Substitutions in a minibinder against a DcrB-related protein

The target is a DcrB-related protein from a Thermoleophilia bacterium.

Target sequence: MQKLRANDYEVNFLEGWRDASQVVLIGPERPVFTPNVQIHREPLPELELDAFFREQRSELAGLDGFRLLEHGDKLLGGQKALYHAYSWELPNQPGIRLRQLQYATSHAGTLFTITCSALEQDWEQVEAGFEMTLAGFAWV

Starting binder sequence: MDRELYKVRVQDLLFRIMLLMLRLKRRFGGSDVFFDAQERFQQLEDLANNAEPGDEDKVFDKAQQFHDELREFLRRR

Predicted starting complex, target first:
């Protein structure tokens, strides 16, 4: 019997069933793009995590106006995670750029990704909130 | 799904589809397979961006189905 734990509830589920839950944290609504943080749970890739993330960056490089800002590794909840930050142009919206900061790590047999997204023009306003969210992240 | 959650989630899903479309273009660019998928994606973007109130779940499910179809196609190839 497996167990799913959330902020305000806990439920058991059967062996062979997969926890496909995700977390979506939504910032104050904005006309073009609302800042948000999304945590996804996915099956582990066949590639090692470093290779997986490099391949992800190669695919990202195909985005319109793509700029890699930074990549490396950091602690997330006290565990090593890979990260990259980049910006690219939103489709059909000339001159409007999205900035994203993505973390990835494997934990307890699952690939976790955390993606922080906001318009590049809004990044300074929201960056501290993203940093606080990541700094407060903890495994339970 | 409420409208605010829909907007955030569908934008993320369309982004993930776009990455699959870039992969499809790399492997099948110039083919009818790619051009057909590109047209379907454009129609899906239009549908998602213009979804009427009350259609959020239906539109999201269509986008998810297209995502899963592309992912499976690329996995087999």

All structures are computed, and whether a substitution strengthens, weakens or maintains binding is likewise predicted rather than measured.

The first mutant carries Glu45→Arg in the binder's second helix, where the glutamate only grazes target Pro91. It is predicted to bind about as well as the starting sequence, which remains the working design. The arginine brushes target Pro91 and Asn92, probably too lightly for the charge reversal to matter.

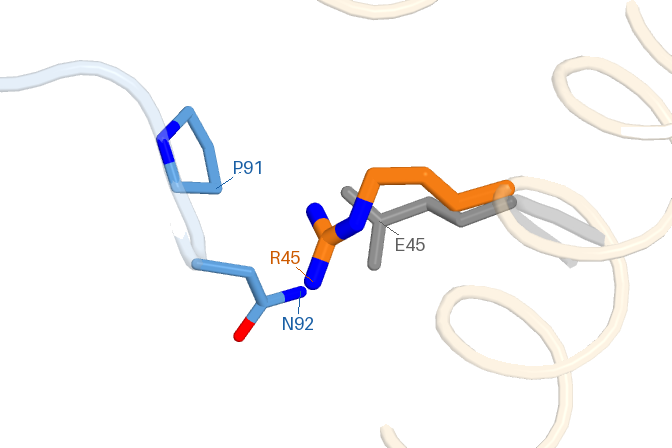
Glu45→Arg near target Pro91 and Asn92, with the old side chain in gray, the new one in orange and target residues in blue. Dashes in these pictures mark polar contacts in a single prediction; the text follows the consensus of the predictions, so the two can differ.

Asp12→Ser, in the first helix, shortens a residue that lies against target Gln38 and hydrogen-bonds to His40. Predicted binding is essentially unchanged, and Asp12 stays. The serine hydrogen-bonds to Gln38 instead, while binder Val8 loses its backbone hydrogen bond to that residue, so the polar gains and losses may roughly cancel.

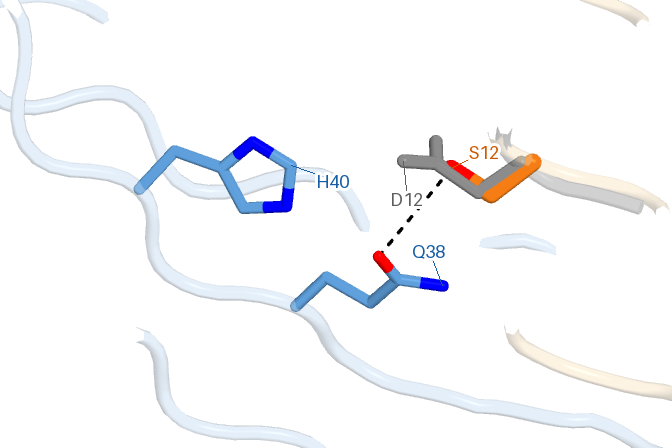
Asp12→Ser beside target Gln38 and His40.

Glu45→Asp keeps the charge but shortens the side chain that skims target Pro91. The mutant is predicted to bind no differently and is set aside. The aspartate just reaches target Asn92, and binder Phe15 loses contact with target Leu63. Position 45 appears to lie at the margin of the interface.

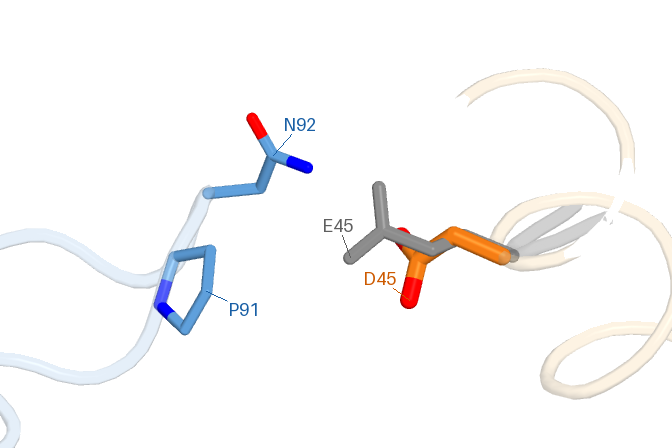
Glu45→Asp near target Pro91 and Asn92.

Arg23→His replaces a first-helix arginine that rests against target Glu59 and forms a salt bridge with it. Predicted binding holds level, and the working design keeps Arg23. The histidine still touches Glu59 without the salt bridge, suggesting that the charge pair adds little here.

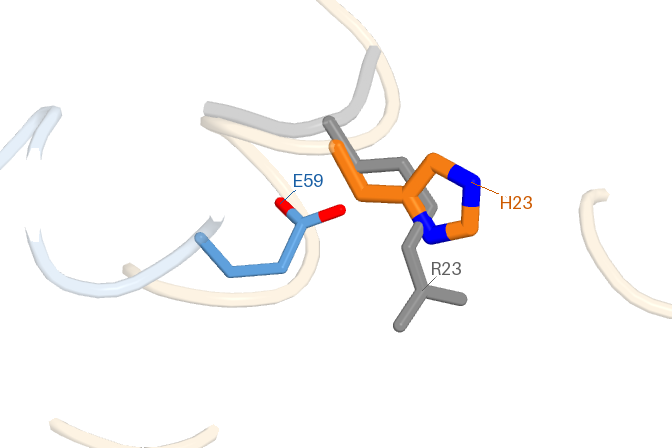
Arg23→His opposite target Glu59.

Leu19→Phe enlarges a first-helix side chain that sits against target Leu60 and Leu63. This mutant is predicted to bind worse, so Leu19 is retained. The ring meets target Gln56, Glu59 and Leu60 but not Leu63. Neighboring binder Phe15 also changes partners, leaving target Leu60, Leu63 and Gln100 for Phe33, Leu90 and Leu98. The added bulk probably pushes Phe15 out of a more favorable seat.

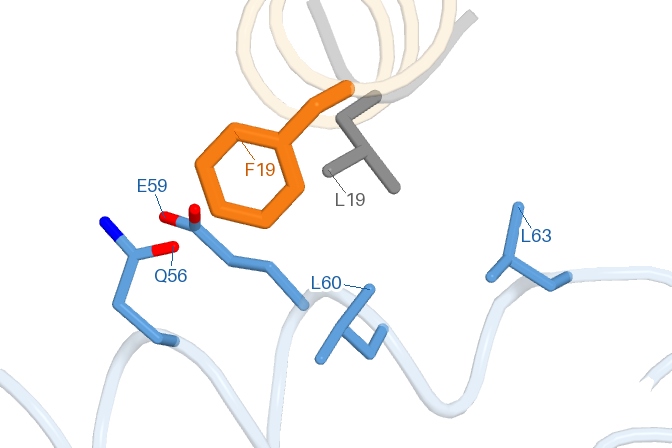
Leu19→Phe among target Gln56, Glu59, Leu60 and Leu63.

Arg23→Ser puts a small, neutral residue in place of the arginine paired with target Glu59. No real change in binding is predicted, and the substitution is not adopted. The serine hydrogen-bonds to Glu59, which again implies that a neutral polar contact can stand in for the salt bridge.

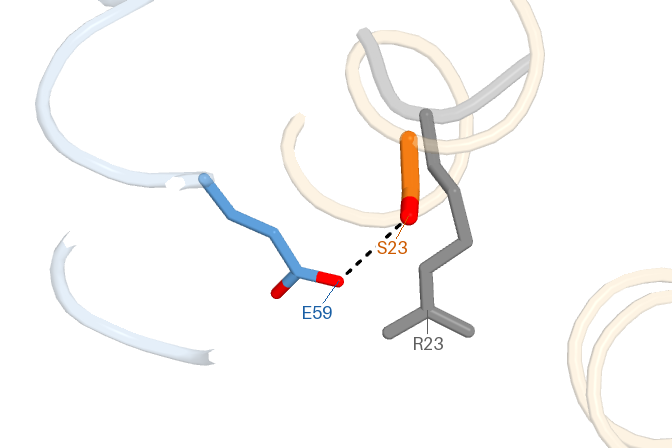
Arg23→Ser opposite target Glu59.

Leu5→Glu/Leu22→Ile alters both ends of the first helix's binding face, where Leu5 contacts target Val24 and Ile26 and Leu22 contacts target Gly62 and Leu63. The mutant is predicted to bind far better and becomes the working design. Glu5 keeps only Ile26, while Ile22 keeps both partners. Binder Arg26 gains hydrogen bonds to target Ser58, including its backbone, and binder Glu4 shifts from target Ile26 to Glu29. The Val8 backbone bond to target Gln38 and the Phe15 contact with target Leu63 are lost. The β-branched isoleucine may seat the helix so that Arg26 can reach Ser58, but neither substitution is tested alone, so the gain belongs to the pair.

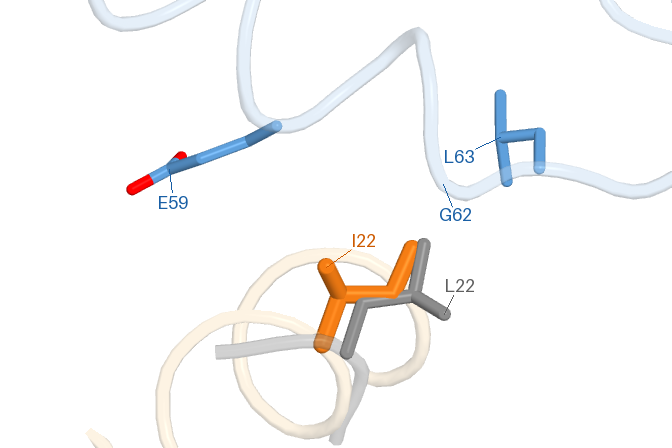
Leu22→Ile beside target Glu59, Gly62 and Leu63.

Ile22→Met exchanges the branched side chain against target Gly62 and Leu63 for a longer, more flexible one. It is predicted to bind worse, and Ile22 stays. Methionine touches the same residues, but binder Met18 loses target Pro91, Leu19 loses target Leu63, and Arg26 loses its bond to the target Ser58 backbone. A new salt bridge from Arg26 to target Glu55 and the restored Val8 and Phe15 contacts apparently do not compensate. Shape at position 22 seems to govern how its neighbors meet the target.

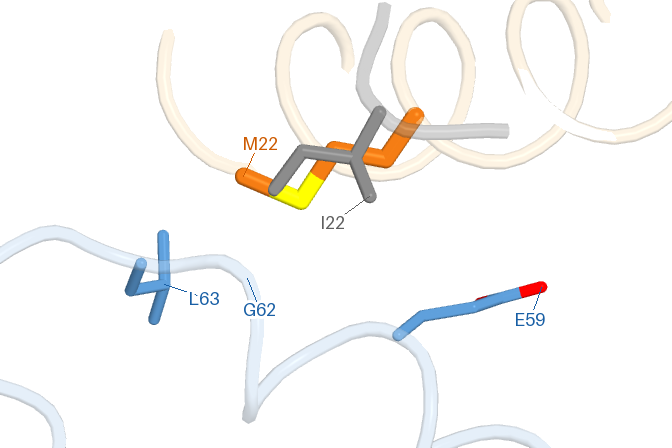
Ile22→Met beside target Glu59, Gly62 and Leu63.

Ile22→Val/Arg23→Glu trims the residue lying on target Gly62 and Leu63 and reverses the charge that pairs with target Glu59. The mutant is predicted to bind far worse and is discarded. Val22 touches Glu59 and Gly62 but no longer Leu63, and Glu23 brings a negative charge near Glu59. Binder Arg26 loses its bonds to target Ser58, and Arg16 its salt bridge with target Glu42. Since neutral residues at position 23 are tolerated in the starting sequence, repulsion is a likelier cause than the missing arginine, although the smaller valine may also contribute.

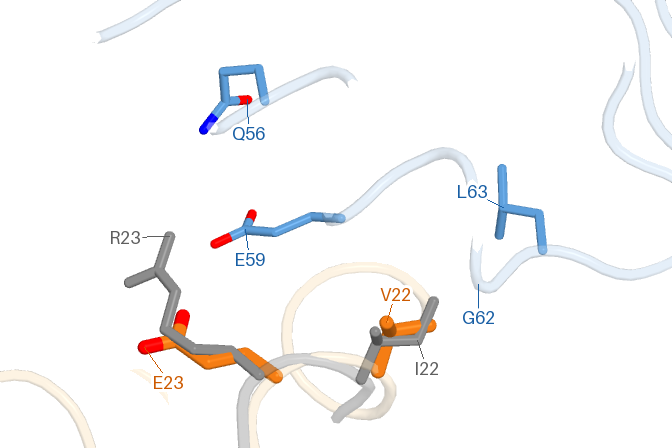
Ile22→Val/Arg23→Glu facing target Gln56, Glu59, Gly62 and Leu63.

Phe15→Glu replaces the aromatic ring in the middle of the first helix, which contacts target Leu60, Trp88 and Gln100. The result is predicted to bind worse, so Phe15 is kept. The glutamate still touches Trp88 and hydrogen-bonds to Gln100, but it loses Leu60, and a salt bridge between binder Arg71 and target Glu42 disappears. The hydrogen bond probably cannot repay the cost of placing a charge in a largely nonpolar site.

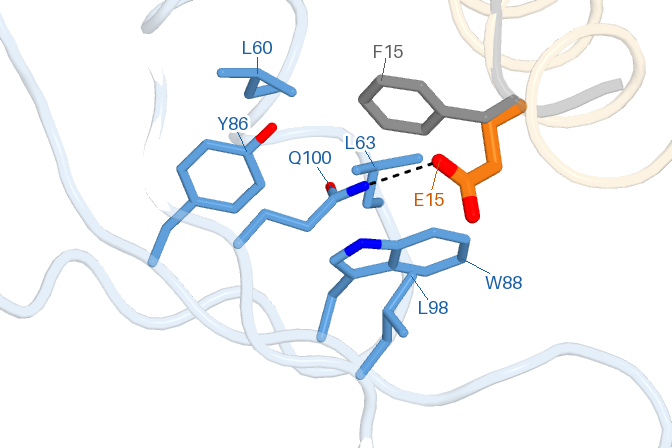
Phe15→Glu among target Leu60, Leu63, Tyr86, Trp88, Leu98 and Gln100.

Glu4→Arg reverses the charge of a residue near the start of the first helix that lies against the similarly acidic target Glu29. Predicted binding is about the same, leaving the working design as it is. The arginine contacts target Ile26 and Glu29 and hydrogen-bonds to the Gly27 backbone. Binder Phe15 regains target Leu63, while Arg71 loses target Glu42. Relieving the repulsion is apparently not enough to give a net gain.

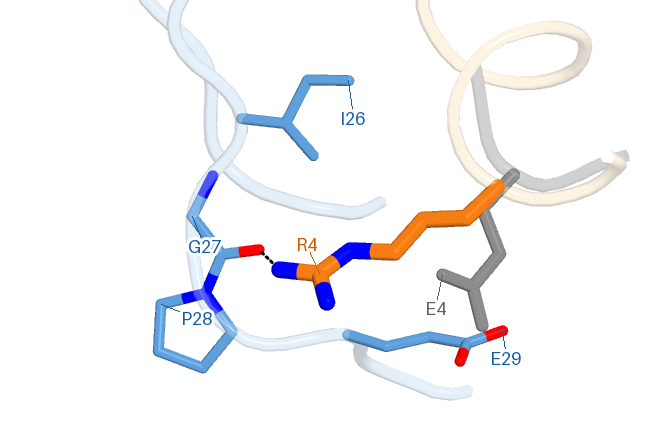
Glu4→Arg near target Ile26, Gly27, Pro28 and Glu29.

Glu4→Leu swaps the same glutamate beside target Glu29 for a nonpolar residue. This mutant is predicted to bind better and is carried forward as the working design. The leucine nestles against target Ile26, Glu29 and Thr34. The changes at binder Phe15 and Arg71 match those seen with arginine, which also removes the repulsion, so the advantage probably comes from a compact hydrophobic fit that extends to Thr34.

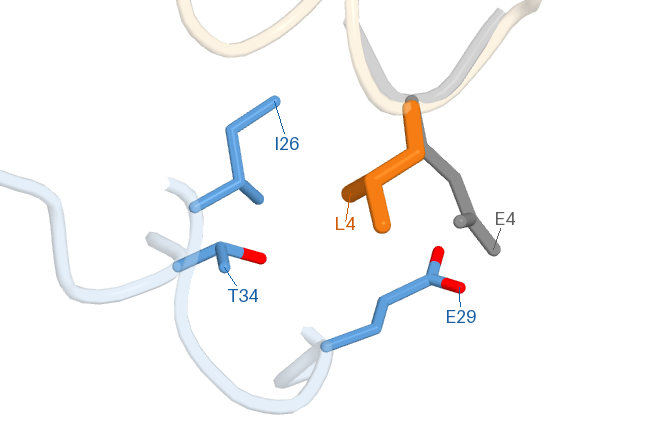
Glu4→Leu beside target Ile26, Glu29 and Thr34.

Ser31→Thr adds a methyl group to a binder loop residue that makes no lasting contact with the target. The mutant is predicted to bind about equally well, and Ser31 remains. The threonine does not engage the target either, which likely explains the lack of effect.

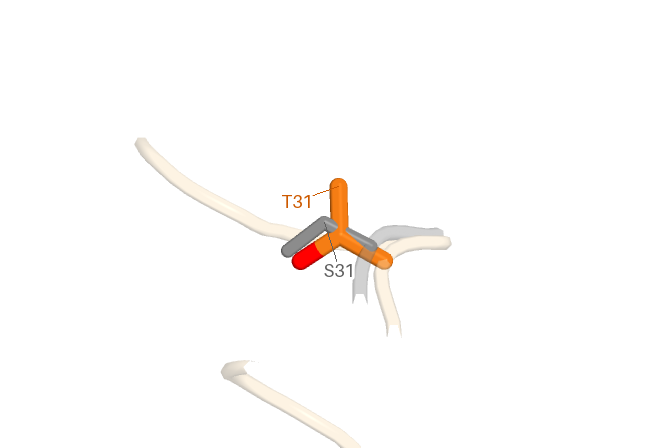
Ser31→Thr, with no target residue near enough to be shown.

Glu5→Val makes the residue touching target Ile26 nonpolar again. Binding is predicted to be comparable, and Glu5 is kept. Valine touches the same isoleucine, so the charge at position 5 seems unimportant. This hints that Ile22 matters more in the earlier Leu5→Glu/Leu22→Ile pair, although a benefit from removing Leu5 cannot be excluded.

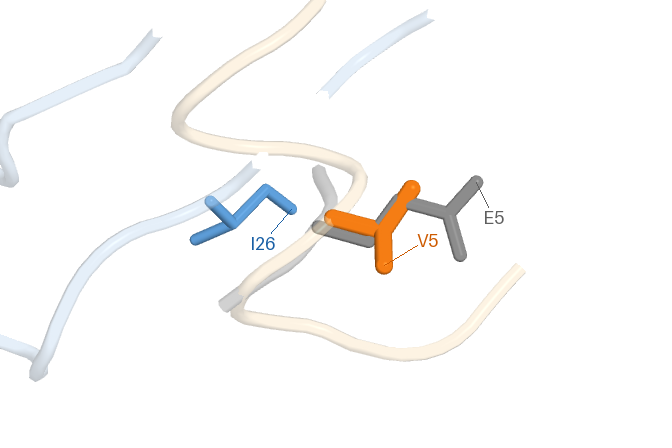
Glu5→Val beside target Ile26.

Asp12→Tyr places an aromatic ring where the aspartate contacts target Gln38 and hydrogen-bonds to His40. It is predicted to bind better, and Tyr12 joins the working design. The tyrosine lies across target Gln38, His40 and Thr115 and hydrogen-bonds to Thr115, although binder Phe15 loses target Leu63 and Arg16 no longer rests against His40. Unlike aspartate or serine, tyrosine spans this patch of strands, and the broader contact with a polar tip plausibly explains the gain.

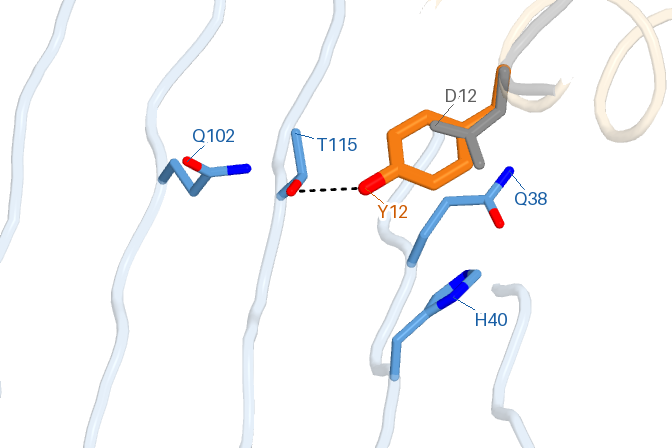
Asp12→Tyr among target Gln38, His40, Gln102 and Thr115.

Gln11→Arg lengthens and charges a first-helix residue that leans on target Phe33. Predicted binding scarcely moves, and Gln11 stays. The arginine contacts the same ring, suggesting that the aliphatic stem of either side chain serves.

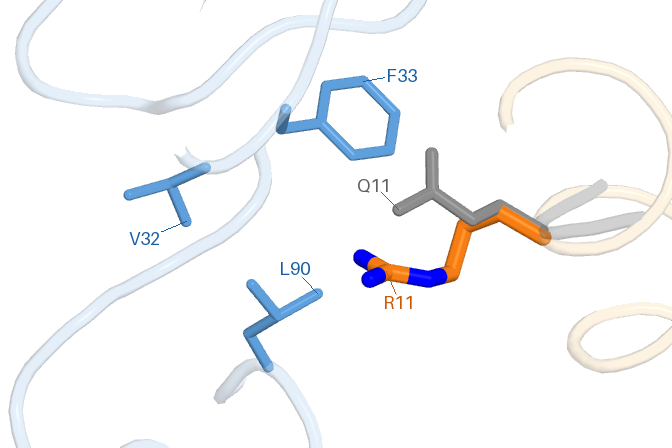
Gln11→Arg near target Val32, Phe33 and Leu90.

The best design overall carries Glu4→Leu/Leu5→Glu/Asp12→Tyr/Leu22→Ile. It is predicted to bind far better than the starting sequence, and its interface is modelled with confidence.

Final binder sequence: MDRLEYKVRVQYLLFRIMLLMIRLKRRFGGSDVFFDAQERFQQLEDLANNAEPGDEDKVFDKAQQFHDELREFLRRR

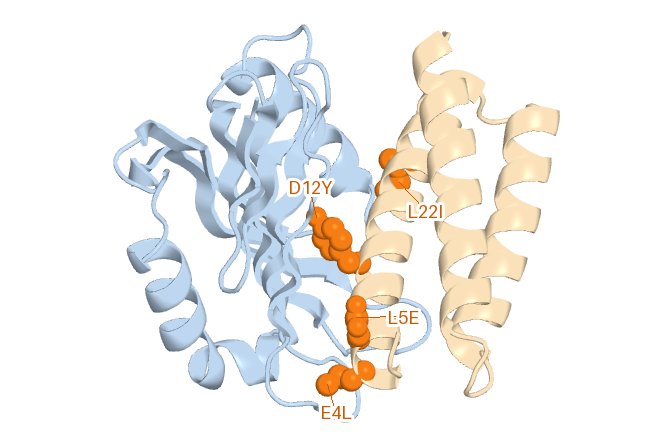
The final complex, with the target in pale blue, the binder in pale orange and side chains that differ from the start as orange spheres.

For this target, the predictions favor a binder that lays one helix across the strands and the adjoining target helix. On the strand side, they favor leucine at binder position 4 against target Ile26 and Thr34, and tyrosine at position 12 reaching over target Gln38 and His40 to Thr115. In the middle, binder Phe15, Met18 and Leu19 cover the nonpolar patch of target Leu60, Leu63 and Trp88, although Met18 is never varied. Farther along, isoleucine is the preferred residue at position 22, against target Gly62 and Leu63. Binder Arg16, Arg23 and Arg26 supply polar partners for target Glu42, Glu59 and Ser58, respectively; only Arg23 is varied, and neutral polar residues also serve there. Binder positions 5, 11, 31 and 45 tolerate the single substitutions tried. The predictions disfavor an acidic residue at position 15, a bulky ring at 19, methionine at 22, and the combination of a smaller residue at 22 with a negative charge facing target Glu59.